How can a binder grip a surface where greasy side chains lie among acids, bases and amides? Covering the greasy parts is favorable, but any polar group buried with them needs a partner to replace the water it loses. This site, on a MYND-type domain-containing protein from Agaricomycetidae, poses that problem to a nanobody.

Target: MQGTSLNNQALQLDREGDLEGALRLHLQALDVKERGYGPDHTATAITRNALGELYMRMGKLDEAEENLKIAIRIRDNRRAAFDAAVSRENLAQLYEMKGNLREAKDIRLSGGNQLCCSNYTCTGQLFPLPKLSQCAGCKSAFYCSKACQVKDWKLRHKRYCKAQ

Starting nanobody: EVQLQASGGGFVQPGGSLRLSCAASGADISISVMGWFRQAPGKEREFVSAIRSGGGTTHYYADSVKGRFTISRDNSKNTVYLQMNSLRAEDTATYYCAWSESSHSLFDYGYWGQGTQVTVSS

Predicted structure:
Amino acid sequence: MQGTSLNNQALQLDREGDLEGALRLHLQALDVKERGYGPDHTATAITRNALGELYMRMGKLDEAEENLKIAIRIRDNRRAAFDAAVSRENLAQLYEMKGNLREAKDIRLSGGNQLCCSNYTCTGQLFPLPKLSQCAGCKSAFYCSKACQVKDWKLRHKRYCKAQ
Amino acid sequence: EVQLQASGGGFVQPGGSLRLSCAASGADISISVMGWFRQAPGKEREFVSAIRSGGGTTHYYADSVKGRFTISRDNSKNTVYLQMNSLRAEDTATYYCAWSESSHSLFDYGYWGQGTQVTVSS
């Protein structure tokens, strides 16, 4: 059975609201990909990142952290800079959920001059650090525009922002 | 194995239209997120548009293309389309489609198609 077929089935369960079922199928997909491609392959990293995002939504933050760190390591080693930056932003937002704002800042900056906007609804583009504005309160989140900062404040960041 | 085949690029005058297609195999587009990105020479890859399943907002556009580009899908062909109208010189780029194993993220695709060239020249 191909691992991506299990990922497709997991997405269907996720769409139906069965997060535990989606998790089981993504975990099965991970096992198949690790055995077939190896633990350090880009296909394996993709599933690791998806598991990280799913675990975050389920409130399983330690499991999310483990998977996101693995995804970042693989994506960095494979020089997949765009995808690695996405995994870094996921991990940063996880650290915010844990109250670890210094760690969130550090992981965002560890990608050098290729950073995501911290508004998760801002799409798919990397920015050099000088083109981003830092949250004045926590100094941990970075935004490509004031509009993105305001949107992220209302939807997410307000809950986690604390003066540093 | 996920394979994404982008096509439909070409040469067009400013103000013209093109329709790009992204045929997918191994990825079920009816339940996932599909995106279009573009990259011009010497520039970073940038988001163009995305379509997701589920409730709420399902169609997403970069500000630079809102009102001119329309993303759509045909689930029976497992294909996503990008209708590009009122094309401008700055739309010249290689356009890539992408598929995500995430039901939520507009950021994380991981699977990238080969591109199709769009050239808008006066």
């Amino acid at each position: 059975m191909q691992g991506t077929s299990l990922n497709n089935q997991a997405l269907q369960l996720d769409r139906e609201g069965d997060l535990e079922g989606a998790l089981r199928l993504h975990l099965q997909a991970l096992d198949v990909k690790e055995r077939g491609y190896g633990p350090d392959h880009t296909a394996t990293a993709i599933t690791r990142n998806a598991l990280g995002e799913l675990y975050m939504r389920m409130g399983k933050l330690d499991e999310a952290e483990e998977n996101l760190k693995i995804a970042i390591r693989i994506r960095d080693n494979r020089r997949a800079a765009f995808d690695a930056a996405v995994s870094r932003e996921n991990l940063a937002q996880l650290y915010e959920m844990k109250g670890n704002l210094r760690e969130a800042k550090d992981i965002r900056l560890s990608g050098g001059n290729q950073l995501c906007c911290s508004n998760y609804t801002c799409t798919g583009q990397l920015f050099p650090l000088p083109k981003l504005s830092q949250c004045a309160g926590c100094k941990s989140a970075f935004y490509c525009s004031k509009a993105c900062q305001v949107k992220d404040w209302k939807l997410r960041h307000k809950r986690y922002c604390k003066a540093q | 194995e996920v394979q994404l085949q982008a096509s439909g690029g070409g040469f067009v005058q400013p103000g013209g239209s093109l329709r790009l297609s992204c045929a997918a195999s191994g990825a079920d587009i009816s339940i996932s997120v599909m995106g279009w990105f573009r990259q011009a020479p010497g520039k970073e890859r940038e988001f163009v548009s995305a379509i997701r399943s589920g409730g709420g907002t399902t169609h997403y556009y970069a500000d630079s293309v809102k009102g001119r580009f329309t993303i759509s899908r045909d689930n029976s062909k497992n294909t996503v389309y990008l209708q590009m109208n009122s094309l401008r010189a700055e739309d010249t780029a290689t356009y890539y489609c992408a598929w995500s194993e995430s039901s939520h993220s507009l950021f994380d695709y991981g699977y990238w198609g080969q591109g199709t060239q769009v050239t808008v020249s006066s």

Every structure and binding outcome here is computed, and none is measured. Numbering runs sequentially along each chain, without an antibody scheme. Each candidate edits the working design, the best nanobody so far, and is compared with it.

What does p.Tyr111Asn do in CDR3, the third binding loop?

Result: Predicted affinity is far lower. Tyr111 hydrogen-bonds to target Lys33 and rests against Ile46, whereas the asparagine candidate has no reliably modelled binding position. A short amide probably cannot do both jobs.

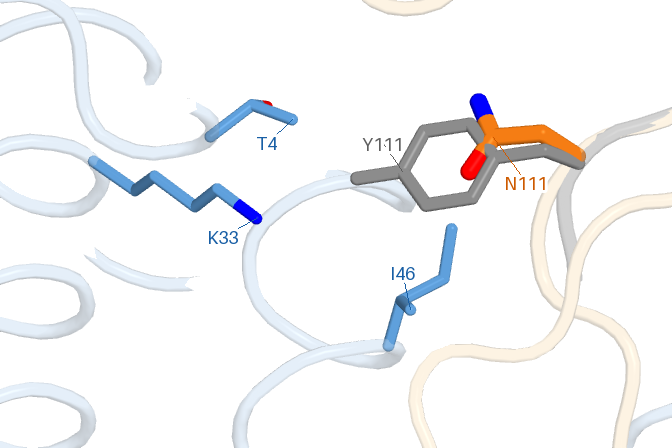
The p.Tyr111Asn edit is overlaid on the earlier pose, with the old side chain gray, the new orange, and target Thr4, Lys33 and Ile46 blue. Here and below, any dashes link polar atoms that lie close in one sampled model; the text goes by what most predictions agree on, which may be fewer bonds.

How does p.Phe107Asn fare in the same loop?

Result: This is expected to be a much weaker binder. Phe107 lies against target Val86, Cys116 and Tyr120, a largely nonpolar patch that asparagine presumably covers poorly. Without the ring, the nanobody's placement is uncertain.

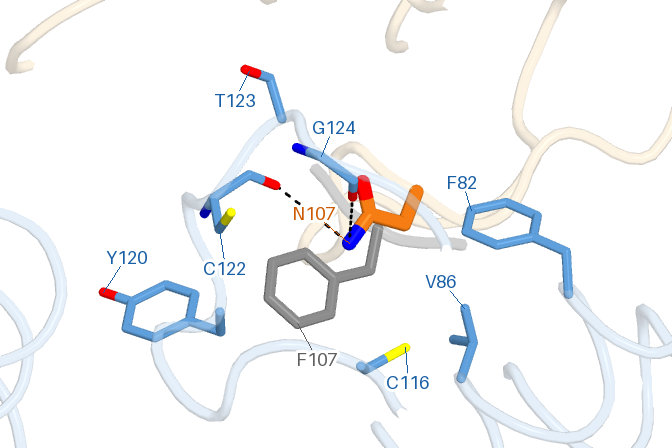
The p.Phe107Asn edit appears with target Val86, Cys116 and Tyr120.

What follows from p.Ser30Arg/p.Ser53Pro/p.Asp108Gly, one edit in each binding loop?

Result: Predicted affinity is higher, and all three edits enter the working design. Arg30 finds no steady partner, while Pro53 packs against target Arg15, which serine only grazes. Gly108 gives up aspartate's hydrogen bond to target Asn49, its salt bridge to Arg75 and most of its contact with Val86, but also removes a negative charge near Glu53 and Asp83. Less repulsion and better packing may both help, though no edit is isolated.

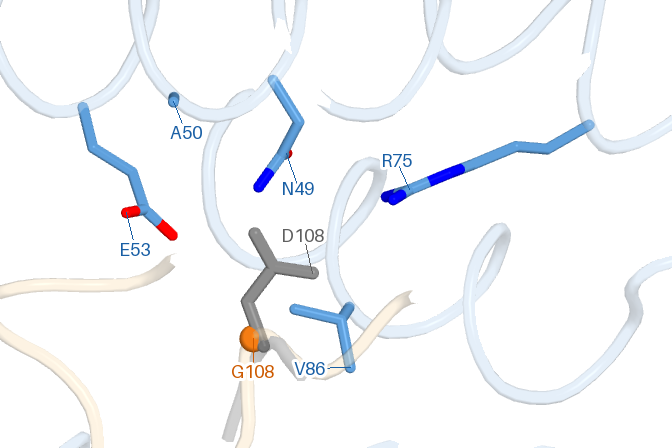
The p.Asp108Gly edit appears with target Asn49, Glu53, Arg75 and Val86.

What about p.Gly55Arg/p.Ser105Trp, in CDR2 and CDR3?

Result: A far weaker binder is expected. Position 55 makes no lasting contact either way. Where serine only brushes the target, Trp105 hydrogen-bonds to its Asn90 and packs against Gln93 and Tyr120. Elsewhere, however, hydrogen bonds from binder Gly26 to target Asn8 and from binder Ser103 to target Asp14 disappear. Local gains may come at the expense of the wider fit.

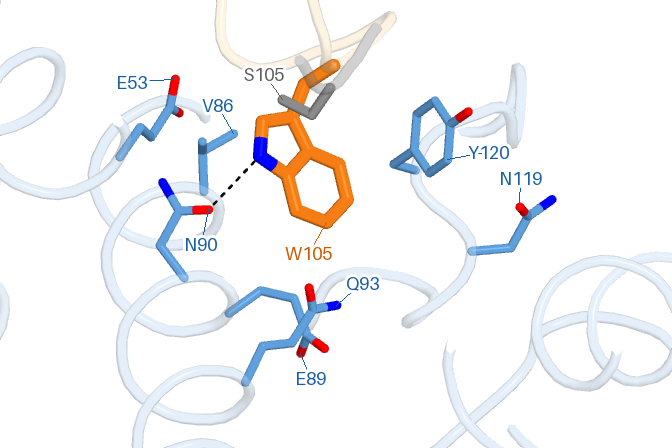
Target Asn90, Gln93 and Tyr120 are drawn around p.Ser105Trp.

How do those loops respond to p.Gly54Asn/p.Ser103Leu/p.Gly110Val?

Result: Predicted affinity is much lower, and no dependable complex emerges. Leucine cannot reproduce the hydrogen bonds from Ser103 to target Asp14 and Arg57. Both glycines make little contact but may permit tight turns, so any of these edits could be responsible.

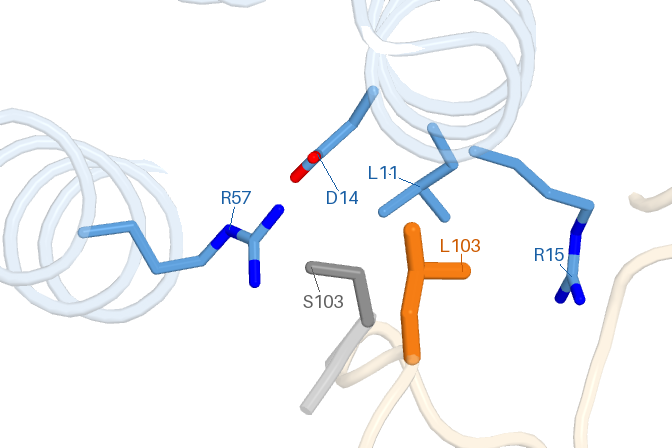
The p.Ser103Leu edit appears with target Asp14 and Arg57.

What happens with p.Pro53Asp in CDR2?

Result: The candidate is expected to be a far weaker binder. Proline packs against target Arg15, and although aspartate could in principle pair with that residue, no trustworthy arrangement is found. Opposite charge alone seems insufficient here.

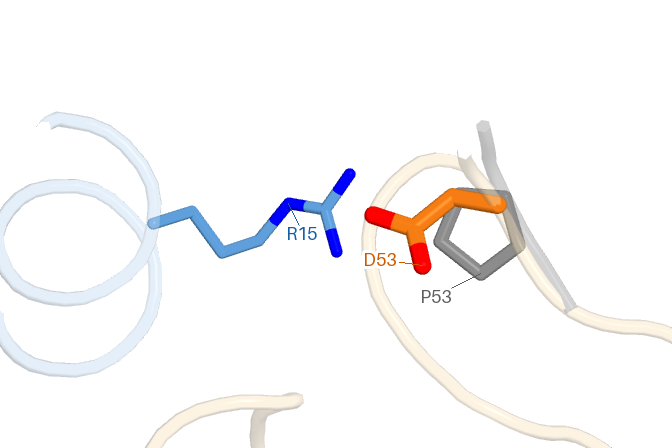
The p.Pro53Asp edit is overlaid on the earlier pose beside target Arg15.

Where does p.Trp99His, at the start of CDR3, lead?

Result: It leads to far lower predicted affinity. In the working design, Trp99 leans on target Asn8 and Leu11; with histidine, the binding geometry is unresolved. The smaller, more polar ring may fill the space or support the loop less well.

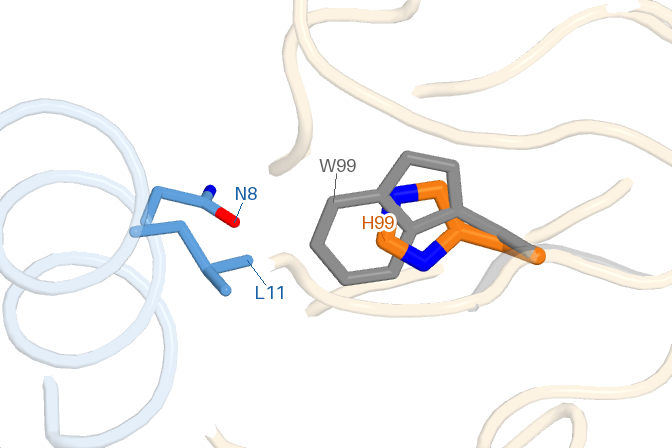
An overlay shows p.Trp99His with target Asn8 and Leu11.

What does p.Ile31Val do in CDR1?

Result: Predicted affinity is about unchanged, and the working design keeps isoleucine. Ile31 touches target Asn8 and Leu11, while valine touches Leu11 and Gln12, and binder Asp28 picks up Asn8. Either branched, nonpolar side chain appears adequate.

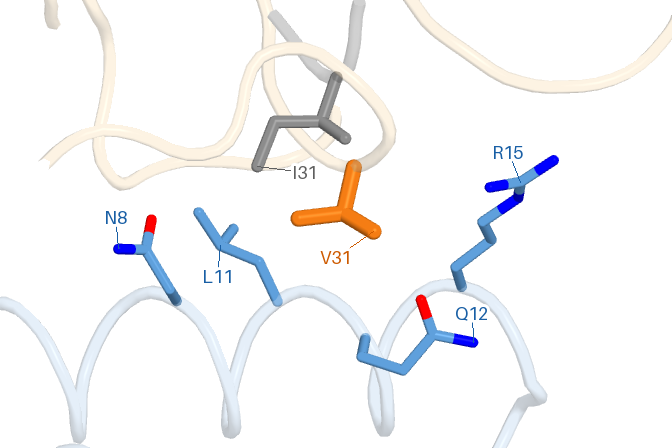
Target Asn8, Leu11 and Gln12 accompany p.Ile31Val.

How does p.Gly54Ser fare in CDR2?

Result: A much weaker binder is expected, with no credible placement on the target. Gly54 only grazes target Arg15, so contacts do not explain this. Next to Pro53, the loop may need backbone angles that glycine adopts most easily.

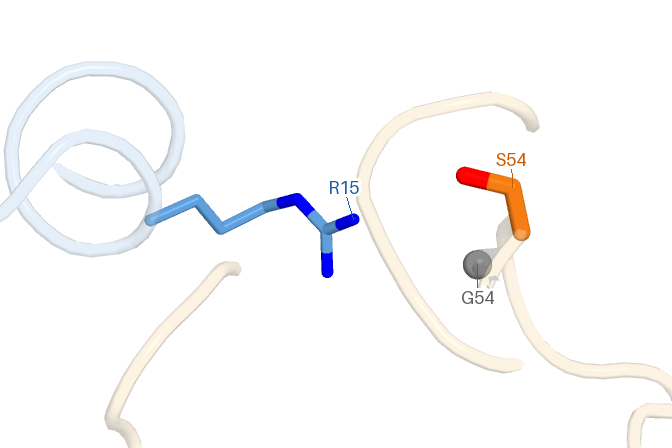
An overlay shows p.Gly54Ser near target Arg15.

What comes of p.Gly26Asp/p.Glu101Asp/p.Ser105Ala, across CDR1 and CDR3?

Result: Predicted affinity is lower. Position 26 keeps its backbone hydrogen bond to target Asn8, and position 105 stays marginal. The shorter Asp101 still meets target Ile46 and gains a salt bridge to Arg75, but loses glutamate's hydrogen bond and packing with Asn7. That may be a poor trade, though the edits cannot be separated.

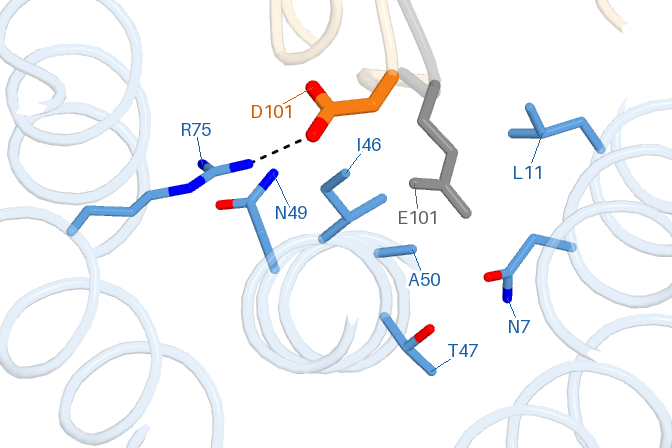
The p.Glu101Asp edit appears with target Asn7, Ile46 and Arg75.

What about p.Gly26Thr/p.Gly110His in those same loops?

Result: This pair is expected to make a far weaker binder, whose position cannot be established. Gly26 bonds to target Asn8 through its backbone, and Gly110 skims target Ile46, Arg75 and Asp83. Histidine may crowd that space, or branched threonine may strain CDR1.

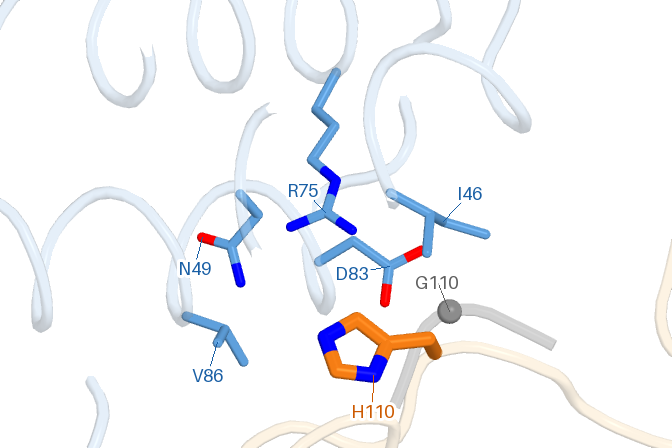
Target Ile46, Arg75 and Asp83 are drawn around p.Gly110His.

How does CDR2 respond to p.Pro53Ala?

Result: Predicted affinity is far lower. Proline's packing against target Arg15 gives way to an uncertain complex. Since neutral alanine fares as poorly as aspartate, the ring itself probably matters, as a contact surface or a backbone restraint.

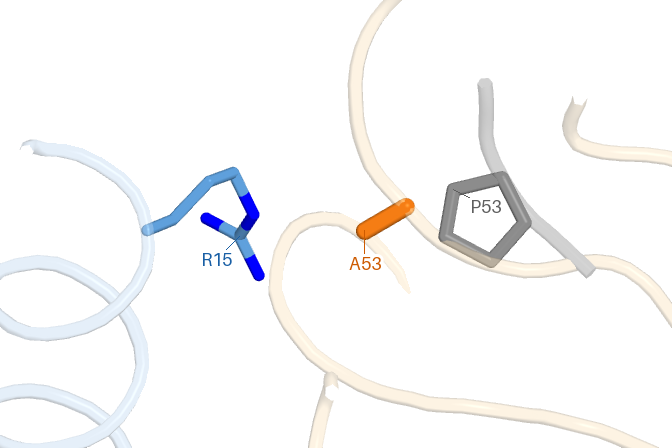
The p.Pro53Ala edit appears beside target Arg15.

What follows from p.Pro53Arg/p.His104Lys/p.Leu106Asn, in CDR2 and CDR3?

Result: The expectation is a much weaker binder, with no reliable binding mode. In the working design, Pro53 meets target Arg15, His104 meets target Arg57 and Tyr120, and Leu106 meets target Thr121. New positive charges near those arginines may be repelled, although losing proline could suffice.

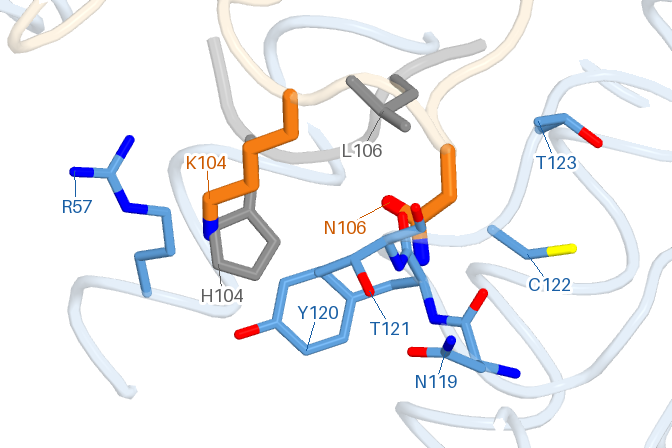
An overlay shows p.His104Lys/p.Leu106Asn with target Arg57, Tyr120 and Thr121.

What happens with p.Gly26Gln/p.Glu101Met, in CDR1 and CDR3?

Result: Predicted affinity is far higher, and both edits join the working design. Gln26 retains the backbone bond to target Asn8. Met101 gives up glutamate's hydrogen bond to target Asn7 but extends its packing from Asn7 and Ile46 to Asn8 and Leu11 as well. Meanwhile, binder Ser103 loses its bond to target Arg57. A flexible, uncharged chain plausibly suits the leucine and isoleucine better than an acid does, but neither edit is tested alone.

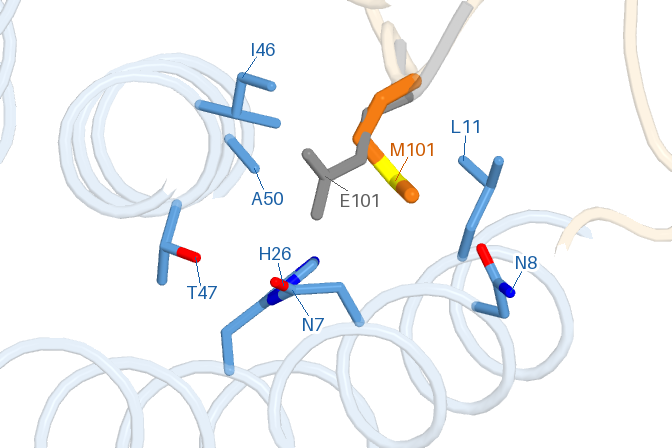
The p.Glu101Met edit appears with target Asn7, Asn8, Leu11 and Ile46.

What does p.Ser102Ala do in CDR3?

Result: This candidate is expected to be a far weaker binder. Ser102 hydrogen-bonds to target Glu53 and, through its backbone, to Arg15. Alanine loses both bonds and scarcely reaches Glu53, while binder Ser32 and Gly110 lose hydrogen bonds too. The small hydroxyl may anchor more than its own position.

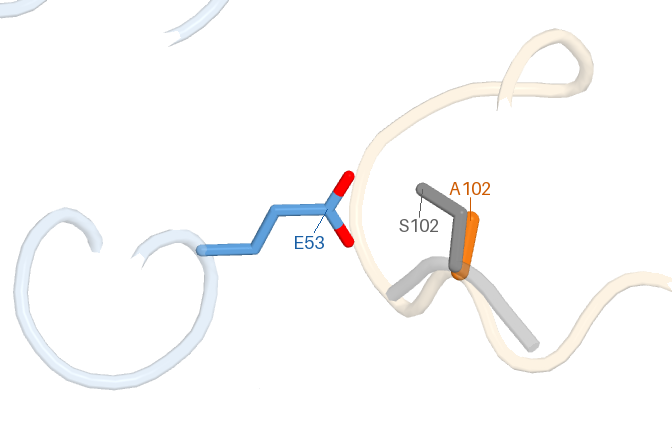
Target Glu53 is drawn beside p.Ser102Ala.

How does p.Ser105Arg fare, further along CDR3?

Result: A stronger binder is expected, and the working design takes the edit. Serine packs only against target Tyr120; arginine adds Val86 and Cys116 and hydrogen-bonds to the Cys117 backbone. Its long stem and polar tip seem to suit this mixed patch. Elsewhere, binder Glu1 and Tyr111 gain polar contacts with target Lys33, while binder Ser102 and Gly110 lose backbone bonds.

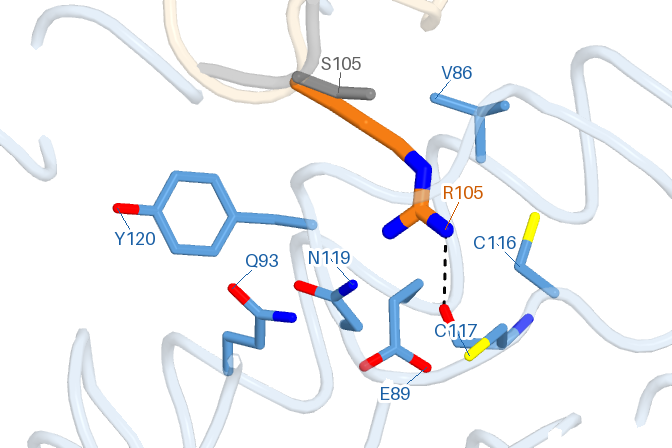
The p.Ser105Arg edit appears with target Val86, Cys116, Cys117 and Tyr120.

What comes of p.Ser32Glu/p.Gly108Pro, in CDR1 and CDR3?

Result: Predicted affinity is much lower, and the complex cannot be placed with confidence. Ser32 only brushes target Leu11 and Arg15, and Gly108 only brushes target Asp83 and Val86, so lost contacts explain little. Proline may distort CDR3, or glutamate may lack room.

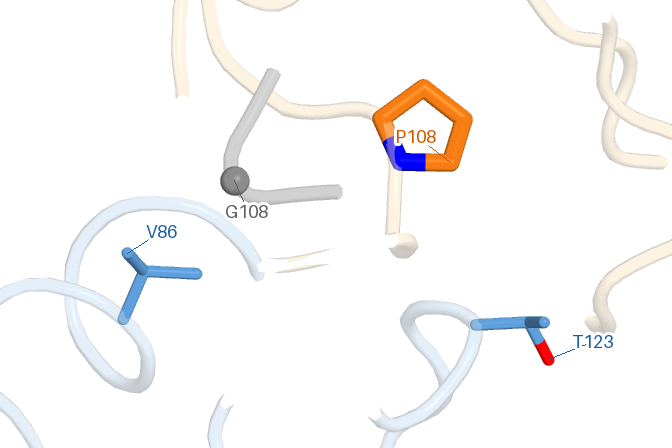
An overlay shows p.Gly108Pro with target Val86 and Thr123.

The best design overall carries p.Gly26Gln/p.Ser30Arg/p.Ser53Pro/p.Glu101Met/p.Ser105Arg/p.Asp108Gly. Its interface is confidently modelled, and it is expected to be a far stronger binder than the starting nanobody.

Final nanobody: EVQLQASGGGFVQPGGSLRLSCAASQADIRISVMGWFRQAPGKEREFVSAIRPGGGTTHYYADSVKGRFTISRDNSKNTVYLQMNSLRAEDTATYYCAWSMSSHRLFGYGYWGQGTQVTVSS

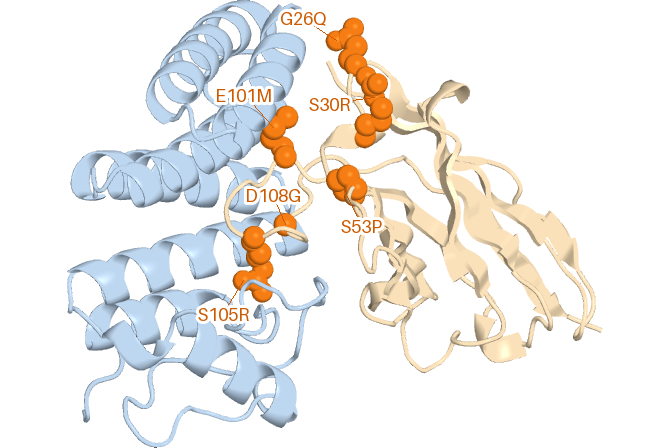
The whole final complex shows the target in pale blue and the binder in pale orange, with side chains that differ from the start as orange spheres.

The predictions favor a binder whose CDR3 matches this target patch by patch. That means nonpolar Met101 against target Leu11 and Ile46, small hydrogen-bonding serines at 102 and 103 facing target Glu53 and Asp14, and a long, polar-tipped Arg105 reaching target Val86, Tyr120 and the Cys117 backbone. They also favor aromatic rings at binder positions 99, 107 and 111, proline and glycine at 53 and 54, and isoleucine or valine at 31. Framework Phe37 and Trp112, never edited, cover target Phe82.

They argue against swapping those rings for smaller polar groups, removing the Ser102 hydroxyl, or replacing Pro53 or Gly54. Less certainly, since the evidence comes from combined edits, they disfavor acids at binder positions 101 and 108 and anything bulky or rigid in place of Gly108 and Gly110.